Recognition of the RNA helicase RhlE by a helical minibinder

This site on the ATP-dependent RNA helicase RhlE, from the Terrabacteria group, posed a problem of mixed chemistry. Aromatic side chains in its loops lay among histidines, carboxylates and amides, so a binder had to cover nonpolar surface while leaving the neighboring polar groups either paired or hydrated. All structures and outcomes described here were computed, and the estimated effects on binding were not tested by experiment.

Target sequence: MHHLFLAVHHMDKDKVVASIASGMAKTIVFCQTKRTCDRVERNLQELGVRAAAIHGDLAQAARERALKRFTDGDLAVLVATDVAARGIDVDDIGAVIHYEPAGDAKDYLHRSGRTARAGRDGWAVTMAEYNQHTQVRILQRAMRLDPSLPIEVFSNNPKLKHLPDFHV

Starting binder, 64 residues: SDDDPIENQEIFDALYELHNDPKYAEFVTEPGAFSHVRRLYREFIAEGGKIEDLLEYVKRKLDE

This is the structural model for those sequences.
């Protein structure tokens, strides 16, 4: 599993998500709130991304339909809260995106564990605004990851479509 | 990089506007673009420039 921490402008976050997802078969995006999930879903759809939100305000049938379409490859992106994502067991998720830094190492590990399954490699990508860099450092230390600063990036950067290029 | 979150946010805001402008979008993806704009920001502020004029100053310097 690869870990990537990006410094992303608050107005650019959804375009960064879209760019990362365009290089993956399947991506899951974790948001702190149901409202953020719905906003991100709408903004991704406006960008032409096949995306659906799941969270506790959805009827169970709608949740099951979104999960089936994600599993079958009809959705490229699933946008979820931590609670709604429990029990997702999809083997071919290439990236997990933390829309905001996780609140603690336990949440980080739970979210990131949705990728790199069944012997596959995967990417855990955290997007942070400049006022969130302290939380990133706390997570990096707790997870015993490299304490490097988040990489400044804008949505037009071609490395977003091929994440291994950030490690060269 | 540098630790000033207010300075970094102002530089980031300027780069965000540049990346949306087709004339400057390629510059924003170049290695060192953030450091380049940080240097321009510091020169501009040192000369008494006001933050609302930063983007036009940066564009002018990139056009030179």
């Amino acid at each position: 599993m690869h870990h990537l921490f990006l410094a992303v402008h608050h107005m650019d976050k959804d375009k960064v998500v879209a760019s990362i997802a365009s290089g993956m078969a399947k991506t899951i995006v974790f948001c702190q709130t149901k409202r953020t999930c719905d906003r991100v879903e709408r903004n991704l759809q406006e960008l032409g991304v096949r995306a659906a939100a799941i969270h506790g305000d959805l009827a169970q049938a709608a949740r099951e339909r979104a999960l089936k379409r994600f599993t079958d490859g009809d959705l490229a992106v699933l946008v979820a809260t931590d609670v709604a994502a429990r029990g997702i067991d999809v083997d071919d998720i290439g990236a997990v995106i933390h829309y905001e830094p996780a609140g603690d190492a336990k949440d980080y590990l739970h979210r990131s564990g949705r990728t790199a399954r069944a012997g596959r490699d995967g990417w855990a990508v955290t997007m942070a605004e400049y006022n969130q860099h302290t939380q990133v450092r706390i997570l990096q230390r707790a997870m015993r990851l490299d304490p490097s600063l988040p990489i400044e990036v804008f949505s037009n950067n071609p490395k977003l479509k091929h994440l291994p290029d950030f490690h060269v | 990089s540098d630790d000033d979150p207010i300075e970094n946010q102002e530089i980031f805001d300027a780069l965000y506007e540049l990346h949306n402008d087709p004339k400057y979008a390629e510059f924003v993806t170049e290695p060192g673009a953030f450091s380049h704009v940080r240097r321009l920001y510091r020169e501009f502020i040192a000369e008494g420039g006001k933050i609302e004029d930063l983007l036009e100053y940066v564009k002018r310097k990139l056009d030179e």

In the starting model, the binder's first helix supplied much of the interface. Its N8 met target Y130, its F12 lay between that ring and target F154, and its D13 and Y16 approached target H9. Binder L15, H19 and V28 gathered around target F154, while binder A25 and T29 met target N156, and binder F34 touched target Y130 and E152. A script chose the edits, and each mutant was compared with the parent sequence, the best design up to that point.

1. H19L/N20Y/A25Q ranked worse than the parent sequence. In helix 1, leucine kept the contacts of H19 with target F154 and N156 but gave up its hydrogen bonds to target D12 and S155. Binder Y20 gained a hydrogen bond to target K15, and Q25 in helix 2 retained the backbone bond to target N156. The decline could not be assigned to any single edit.

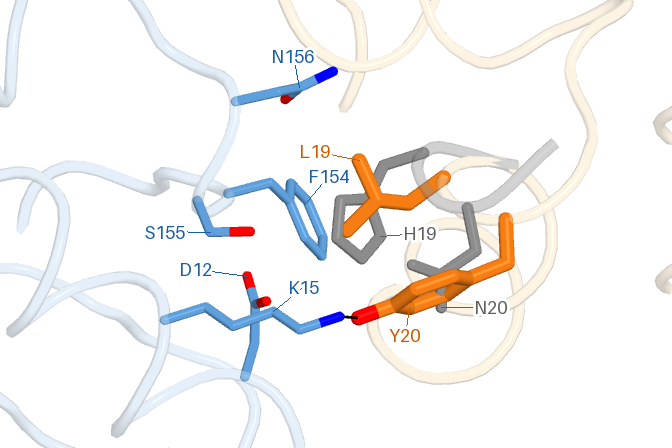
H19L and N20Y are shown with target D12, K15, F154, S155 and N156, with old side chains in gray, new ones in orange and target residues in blue. Throughout, dashed lines are the polar contacts of just the one model drawn; the discussion ignores those that don't recur across predictions.

2. A25E/T29E/E30Y ranked far worse, and the binder could no longer be placed reliably. In helix 2, A25 had bonded through its backbone to target N156 and T29 had rested against the same residue, whereas loop residue E30 had no lasting contact. Bringing carboxylates against this target loop may have carried a desolvation cost, although the edits were not separated.

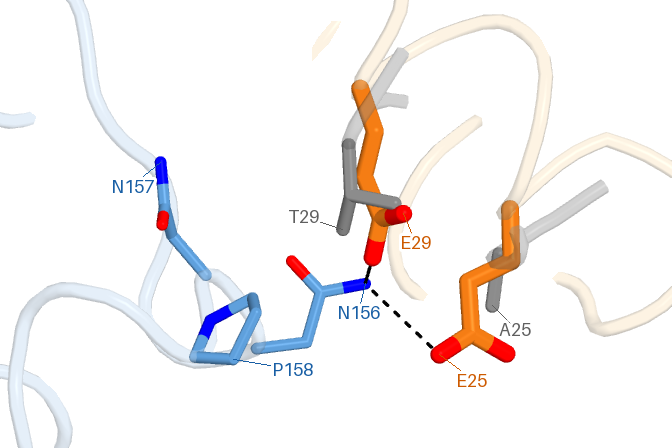
T29E and A25E are shown with target N156, N157 and P158.

3. The mutant F12M/L15Q/A25S ranked worse. In helix 1, methionine kept the neighbors of phenylalanine except target V8, and Q15 still touched target F154. Binder S25 preserved the backbone bond to target N156, which also gained a hydrogen bond from binder H19. A polar amide may have covered F154 less suitably than leucine, but the contacts singled out no cause.

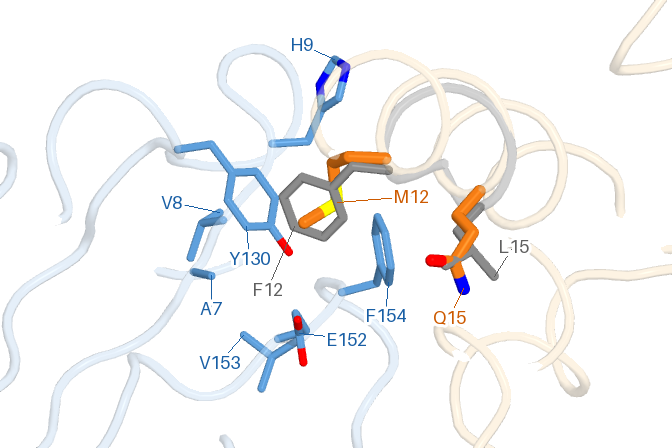
F12M and L15Q appear beside target A7, V8, H9, Y130, E152, V153 and F154.

4. With D13Y, the design ranked far worse. The aspartate in helix 1 had formed a hydrogen bond to target H9, and its replacement left no dependable model of the complex. A short carboxylate is a good acceptor for a histidine NH, and the bulky, neutral phenol probably could not reproduce that pairing in the same space.

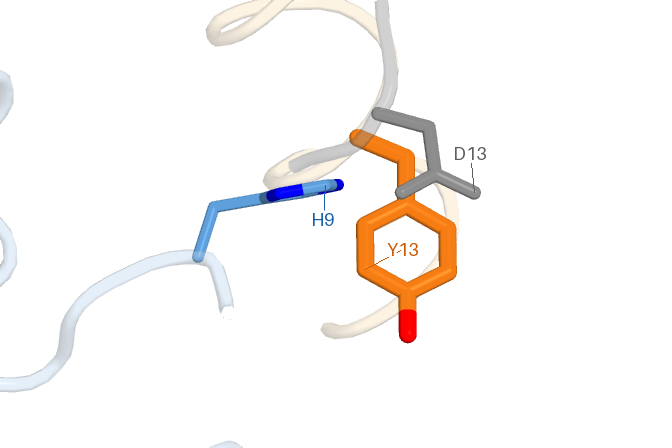
D13Y is shown with target H9.

5. N8H/F12Q/Y16T ranked far worse, leaving the binding arrangement uncertain. Along helix 1, N8 had touched target Y130, F12 had reached from the target strand at A7 and V8 to F154, and Y16 had covered target H9, M11, D12 and F154. Exchanging both rings for smaller polar groups plausibly removed too much packing surface, though each edit's share was unknown.

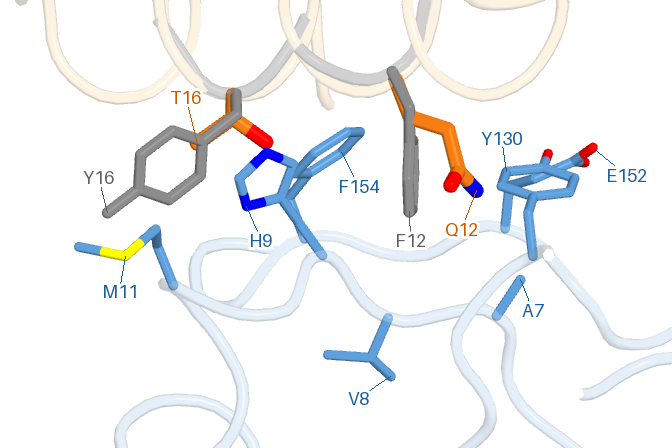
F12Q and Y16T, with the mutant laid onto the earlier design's pose, are shown with target A7, V8, H9, M11, Y130, E152 and F154.

6. The single edit Q9H ranked worse. The glutamine in helix 1 had only grazed target H9, H10 and Y130. The new histidine settled against target Y130, while binder F34 in helix 3 lost its contact with that ring. A gain at the rim thus seemed to have come at the expense of a more useful aromatic contact.

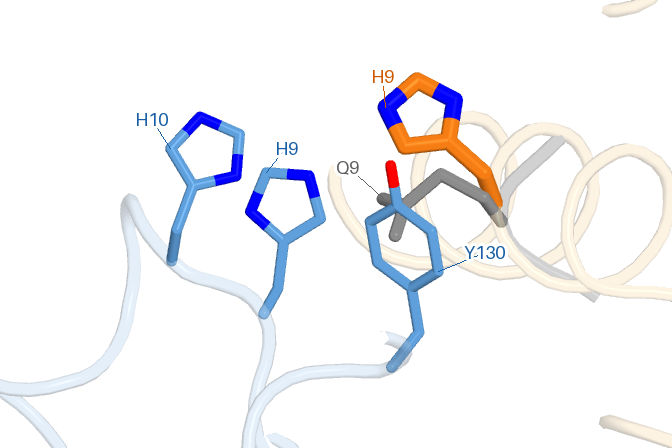
Q9H appears with target H9, H10 and Y130.

7. F12I ranked far worse and gave no trustworthy placement. Binder F12 had occupied a broad patch formed by target A7, V8, H9, Y130, E152 and F154. Isoleucine is also hydrophobic, but it is shorter and branches next to the backbone, which suggested that this position needed reach and a suitable shape as well as nonpolar character.

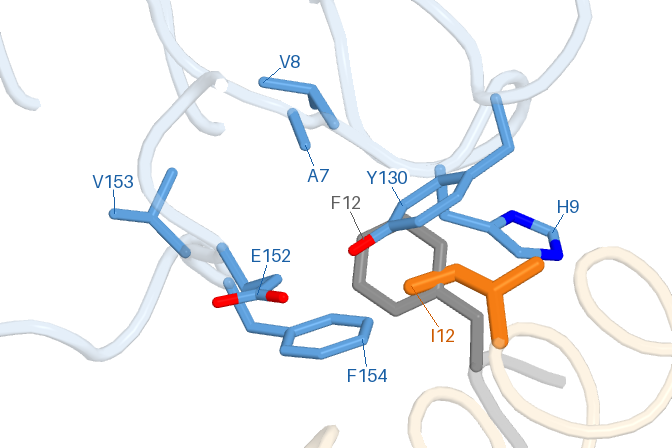
F12I is shown among target A7, V8, H9, Y130, E152, V153 and F154.

8. For L15V, the ranking was worse. Both leucine and valine touched target F154 from helix 1, so the contacts alone did not explain the difference. The shorter valine may have covered the ring less closely, and its lower helix propensity may also have contributed.

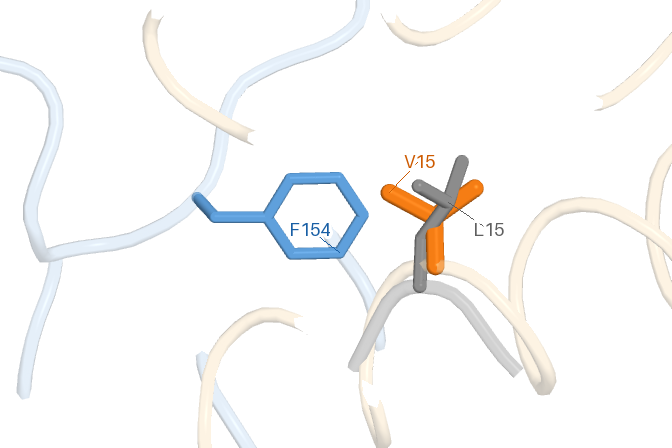
L15V is shown beside target F154.

9. F12M ranked better and became the parent sequence. Methionine retained target A7, H9, Y130, E152 and F154 as neighbors while losing V8, and binder T29 gained a contact with target N157. A long, flexible, nonpolar chain could presumably adapt to this patch in a way that isoleucine could not. The result also pointed to L15Q, A25S or their combination as the liability in mutant 3.

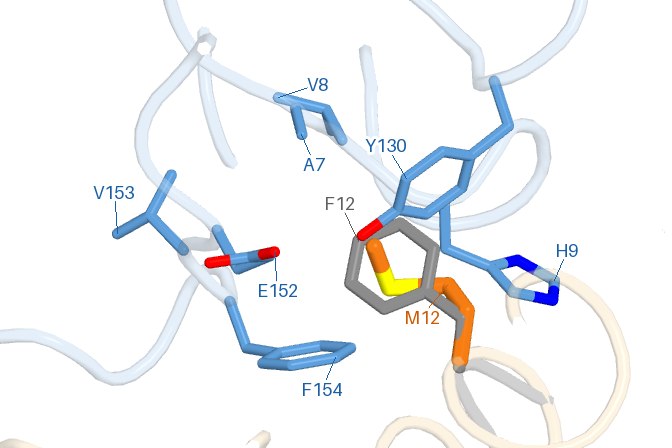
F12M is shown among target A7, V8, H9, Y130, E152, V153 and F154.

10. Against the parent sequence carrying M12, Q9Y/Y16H/A25H ranked far worse, and its position on the target was unresolved. Binder Q9 had been peripheral, Y16 had spanned target H9, M11, D12 and F154, and the backbone of A25 had bonded to target N156. A smaller ring at position 16, or added bulk at the other positions, could have been responsible.

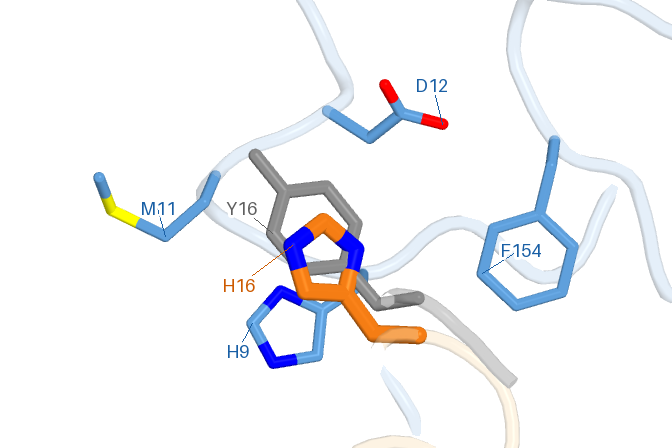
Y16H appears with target H9, M11, D12 and F154.

11. N8E/V28W/F34N ranked far worse, and the binder shifted on the target. Binder E8 no longer held target Y130, and W28 merely brushed target N156 where valine had met F154. In helix 3, N34 formed a hydrogen bond to target E152 in place of packing against Y130 and E152. Binder M12 also lost target A7, and binder A25 and T29 released target N156. The new bond apparently could not offset this widespread loss of fit.

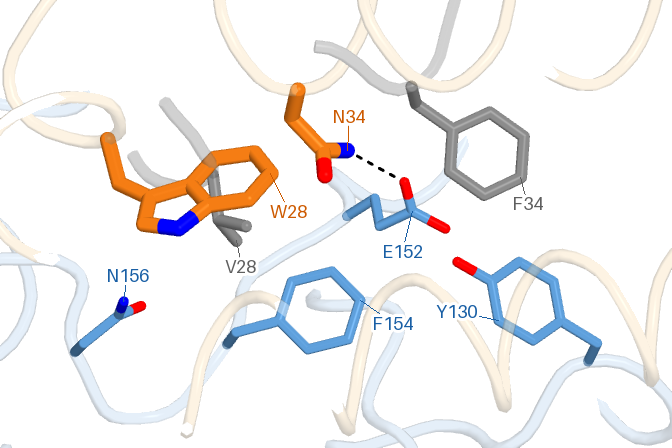
F34N and V28W are shown with target Y130, E152, F154 and N156.

12. Q9E alone ranked far worse. Glutamine had lightly touched target H9 and H10, whereas glutamate skimmed target Y130 and N131. Elsewhere, binder M12 lost target A7 and binder T29 lost target N157. Another negative charge on an already acidic helix may have disturbed its seating, although these modest contact changes did not fully explain so large a drop.

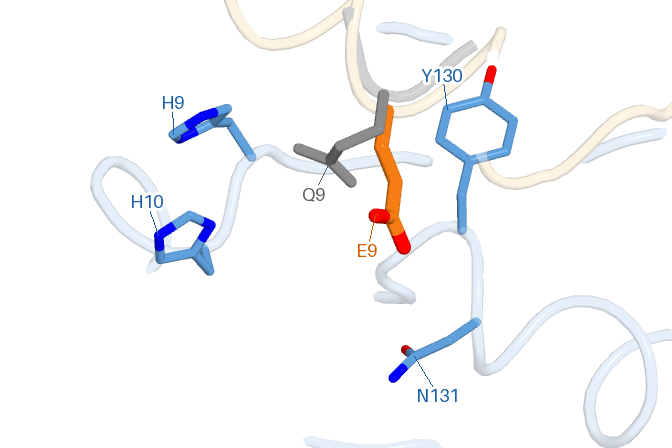
Q9E appears beside target H9, H10, Y130 and N131.

13. D53E left the ranking essentially unchanged and was not carried forward. Neither side chain made a persistent target contact from helix 4. The edit preserved the charge and added only a methylene group away from the interface, which was consistent with a neutral result.

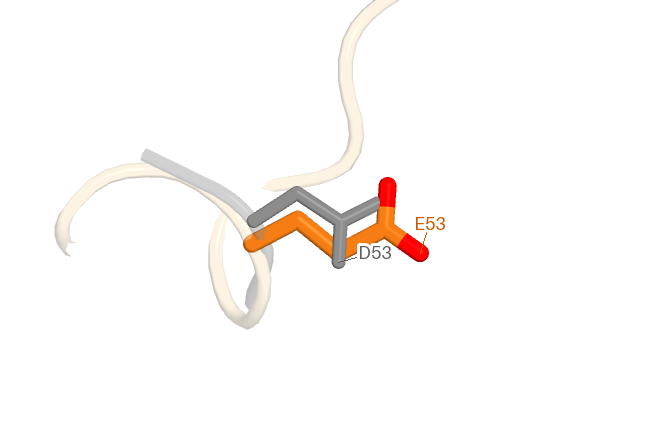
D53E is shown with no target residue near enough to be drawn.

14. The Y16N mutant ranked far worse, with no reliable bound arrangement. The tyrosine in helix 1 had linked target H9, M11 and D12 with F154, across segments far apart in the target sequence. Asparagine could offer hydrogen bonds but probably lacked the length and flat surface needed to cover those residues. This edit isolated a position previously changed only in combinations.

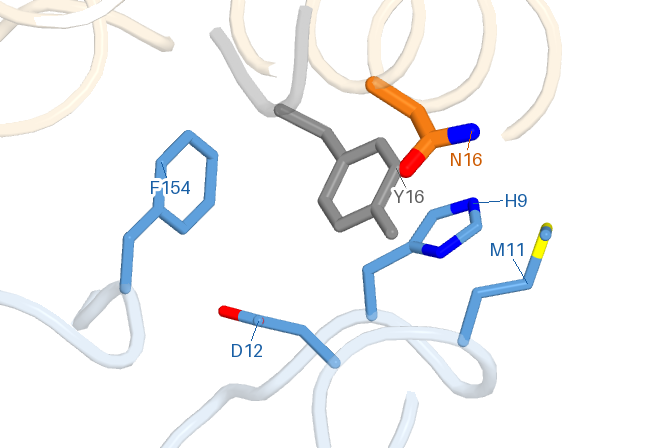
Y16N is shown with target H9, M11, D12 and F154.

15. L15Y/A25L/F34M ranked far worse, and the complex could not be modeled with confidence. Binder L15 had touched target F154, A25 had bonded through its backbone to target N156, and F34 had lain against target Y130 and E152. Crowding from the larger side chains and loss of the ring at position 34 were both possible causes.

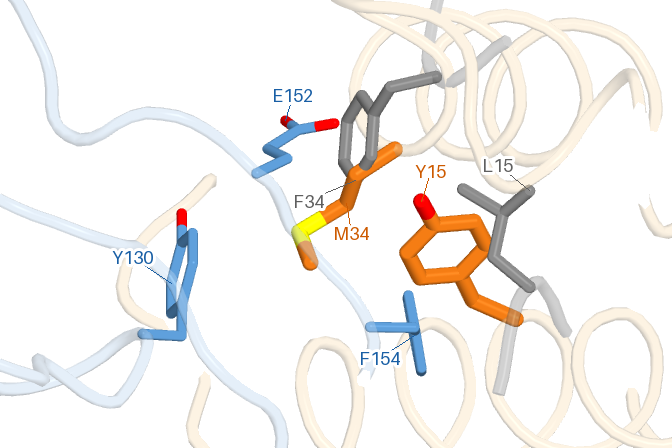
F34M and L15Y appear with target Y130, E152 and F154.

16. H19M/E30N/G32R ranked better, and all three edits entered the parent sequence. In helix 1, methionine gave up the hydrogen bonds to target D12 and S155 and lay against D12, F154 and N156. Binder positions 30, in a loop, and 32, in helix 3, had no stable target contact before or after. Binder M12 lost target A7, and binder T29 lost target N157. Methionine reached D12 as the leucine of mutant 1 had not, which may have helped, but the binder's reduced negative charge could also have contributed.

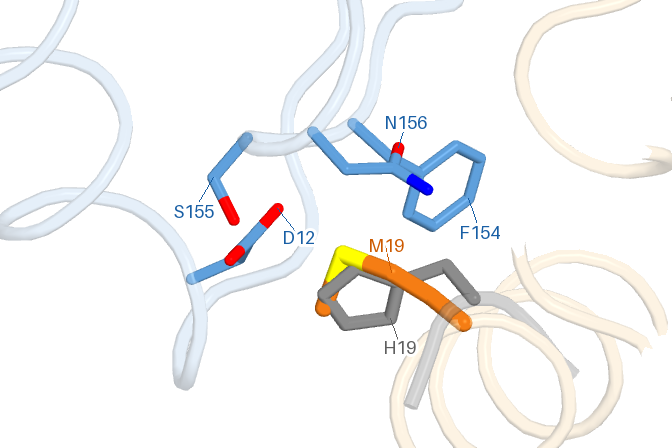
H19M is shown with target D12, F154, S155 and N156.

17. T29Y ranked far worse than this new parent sequence. Tyrosine in helix 2 still touched target N156, as threonine had, but binder M19 lost its contact with target D12. The larger ring may have altered how the binder sat against the target loop, with consequences for the neighboring helix.

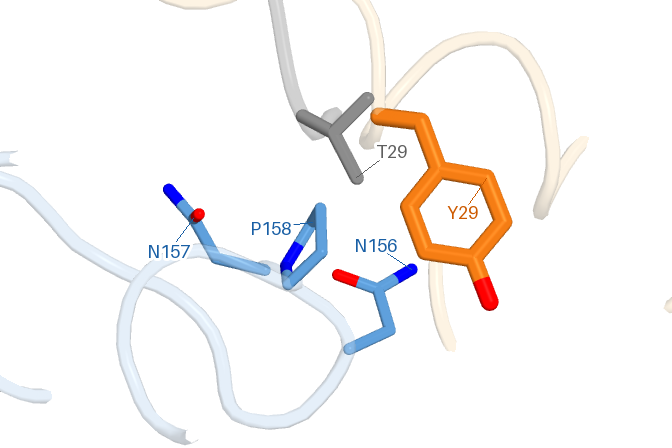
T29Y appears beside target N156, N157 and P158.

The best design overall was mutant 16, which carried F12M/H19M/E30N/G32R relative to the start. It ranked far better than the starting binder, and its interface was predicted with confidence.

Final binder: SDDDPIENQEIMDALYELMNDPKYAEFVTNPRAFSHVRRLYREFIAEGGKIEDLLEYVKRKLDE

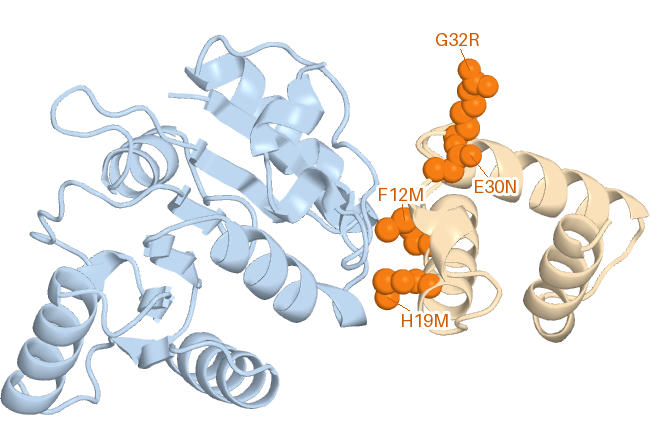
The final complex is shown with the target in pale blue, the binder in pale orange and the side chains that differ from the start as orange spheres.

The predictions favored an interface carried mainly by helix 1. At binder position 12 they preferred a long, adaptable, nonpolar side chain, which in the final model touched target V8, H9, Y130 and F154. Methionine outranked phenylalanine there, and isoleucine fared far worse. They also favored aspartate at 13 for its hydrogen bond to target H9, leucine over valine at 15 against target F154, and the broad ring of tyrosine at 16 over target H9, M11 and D12. Methionine at 19 was supported only together with N30 and R32.

Around this core, the favored design kept compact side chains on helix 2, with V28 against target F154 and A25 and T29 at target N156. It also kept binder N8 and F34 beside target Y130, although among these positions only 29 was tested alone. The predictions argued against a bulky ring at binder position 13 or 29, a small polar residue at 16, and histidine or especially glutamate at 9. A new hydrogen bond did not by itself signal a better design, and the models appeared to favor well-fitted packing around target Y130 and F154 with the bonds to target H9 and N156 left intact.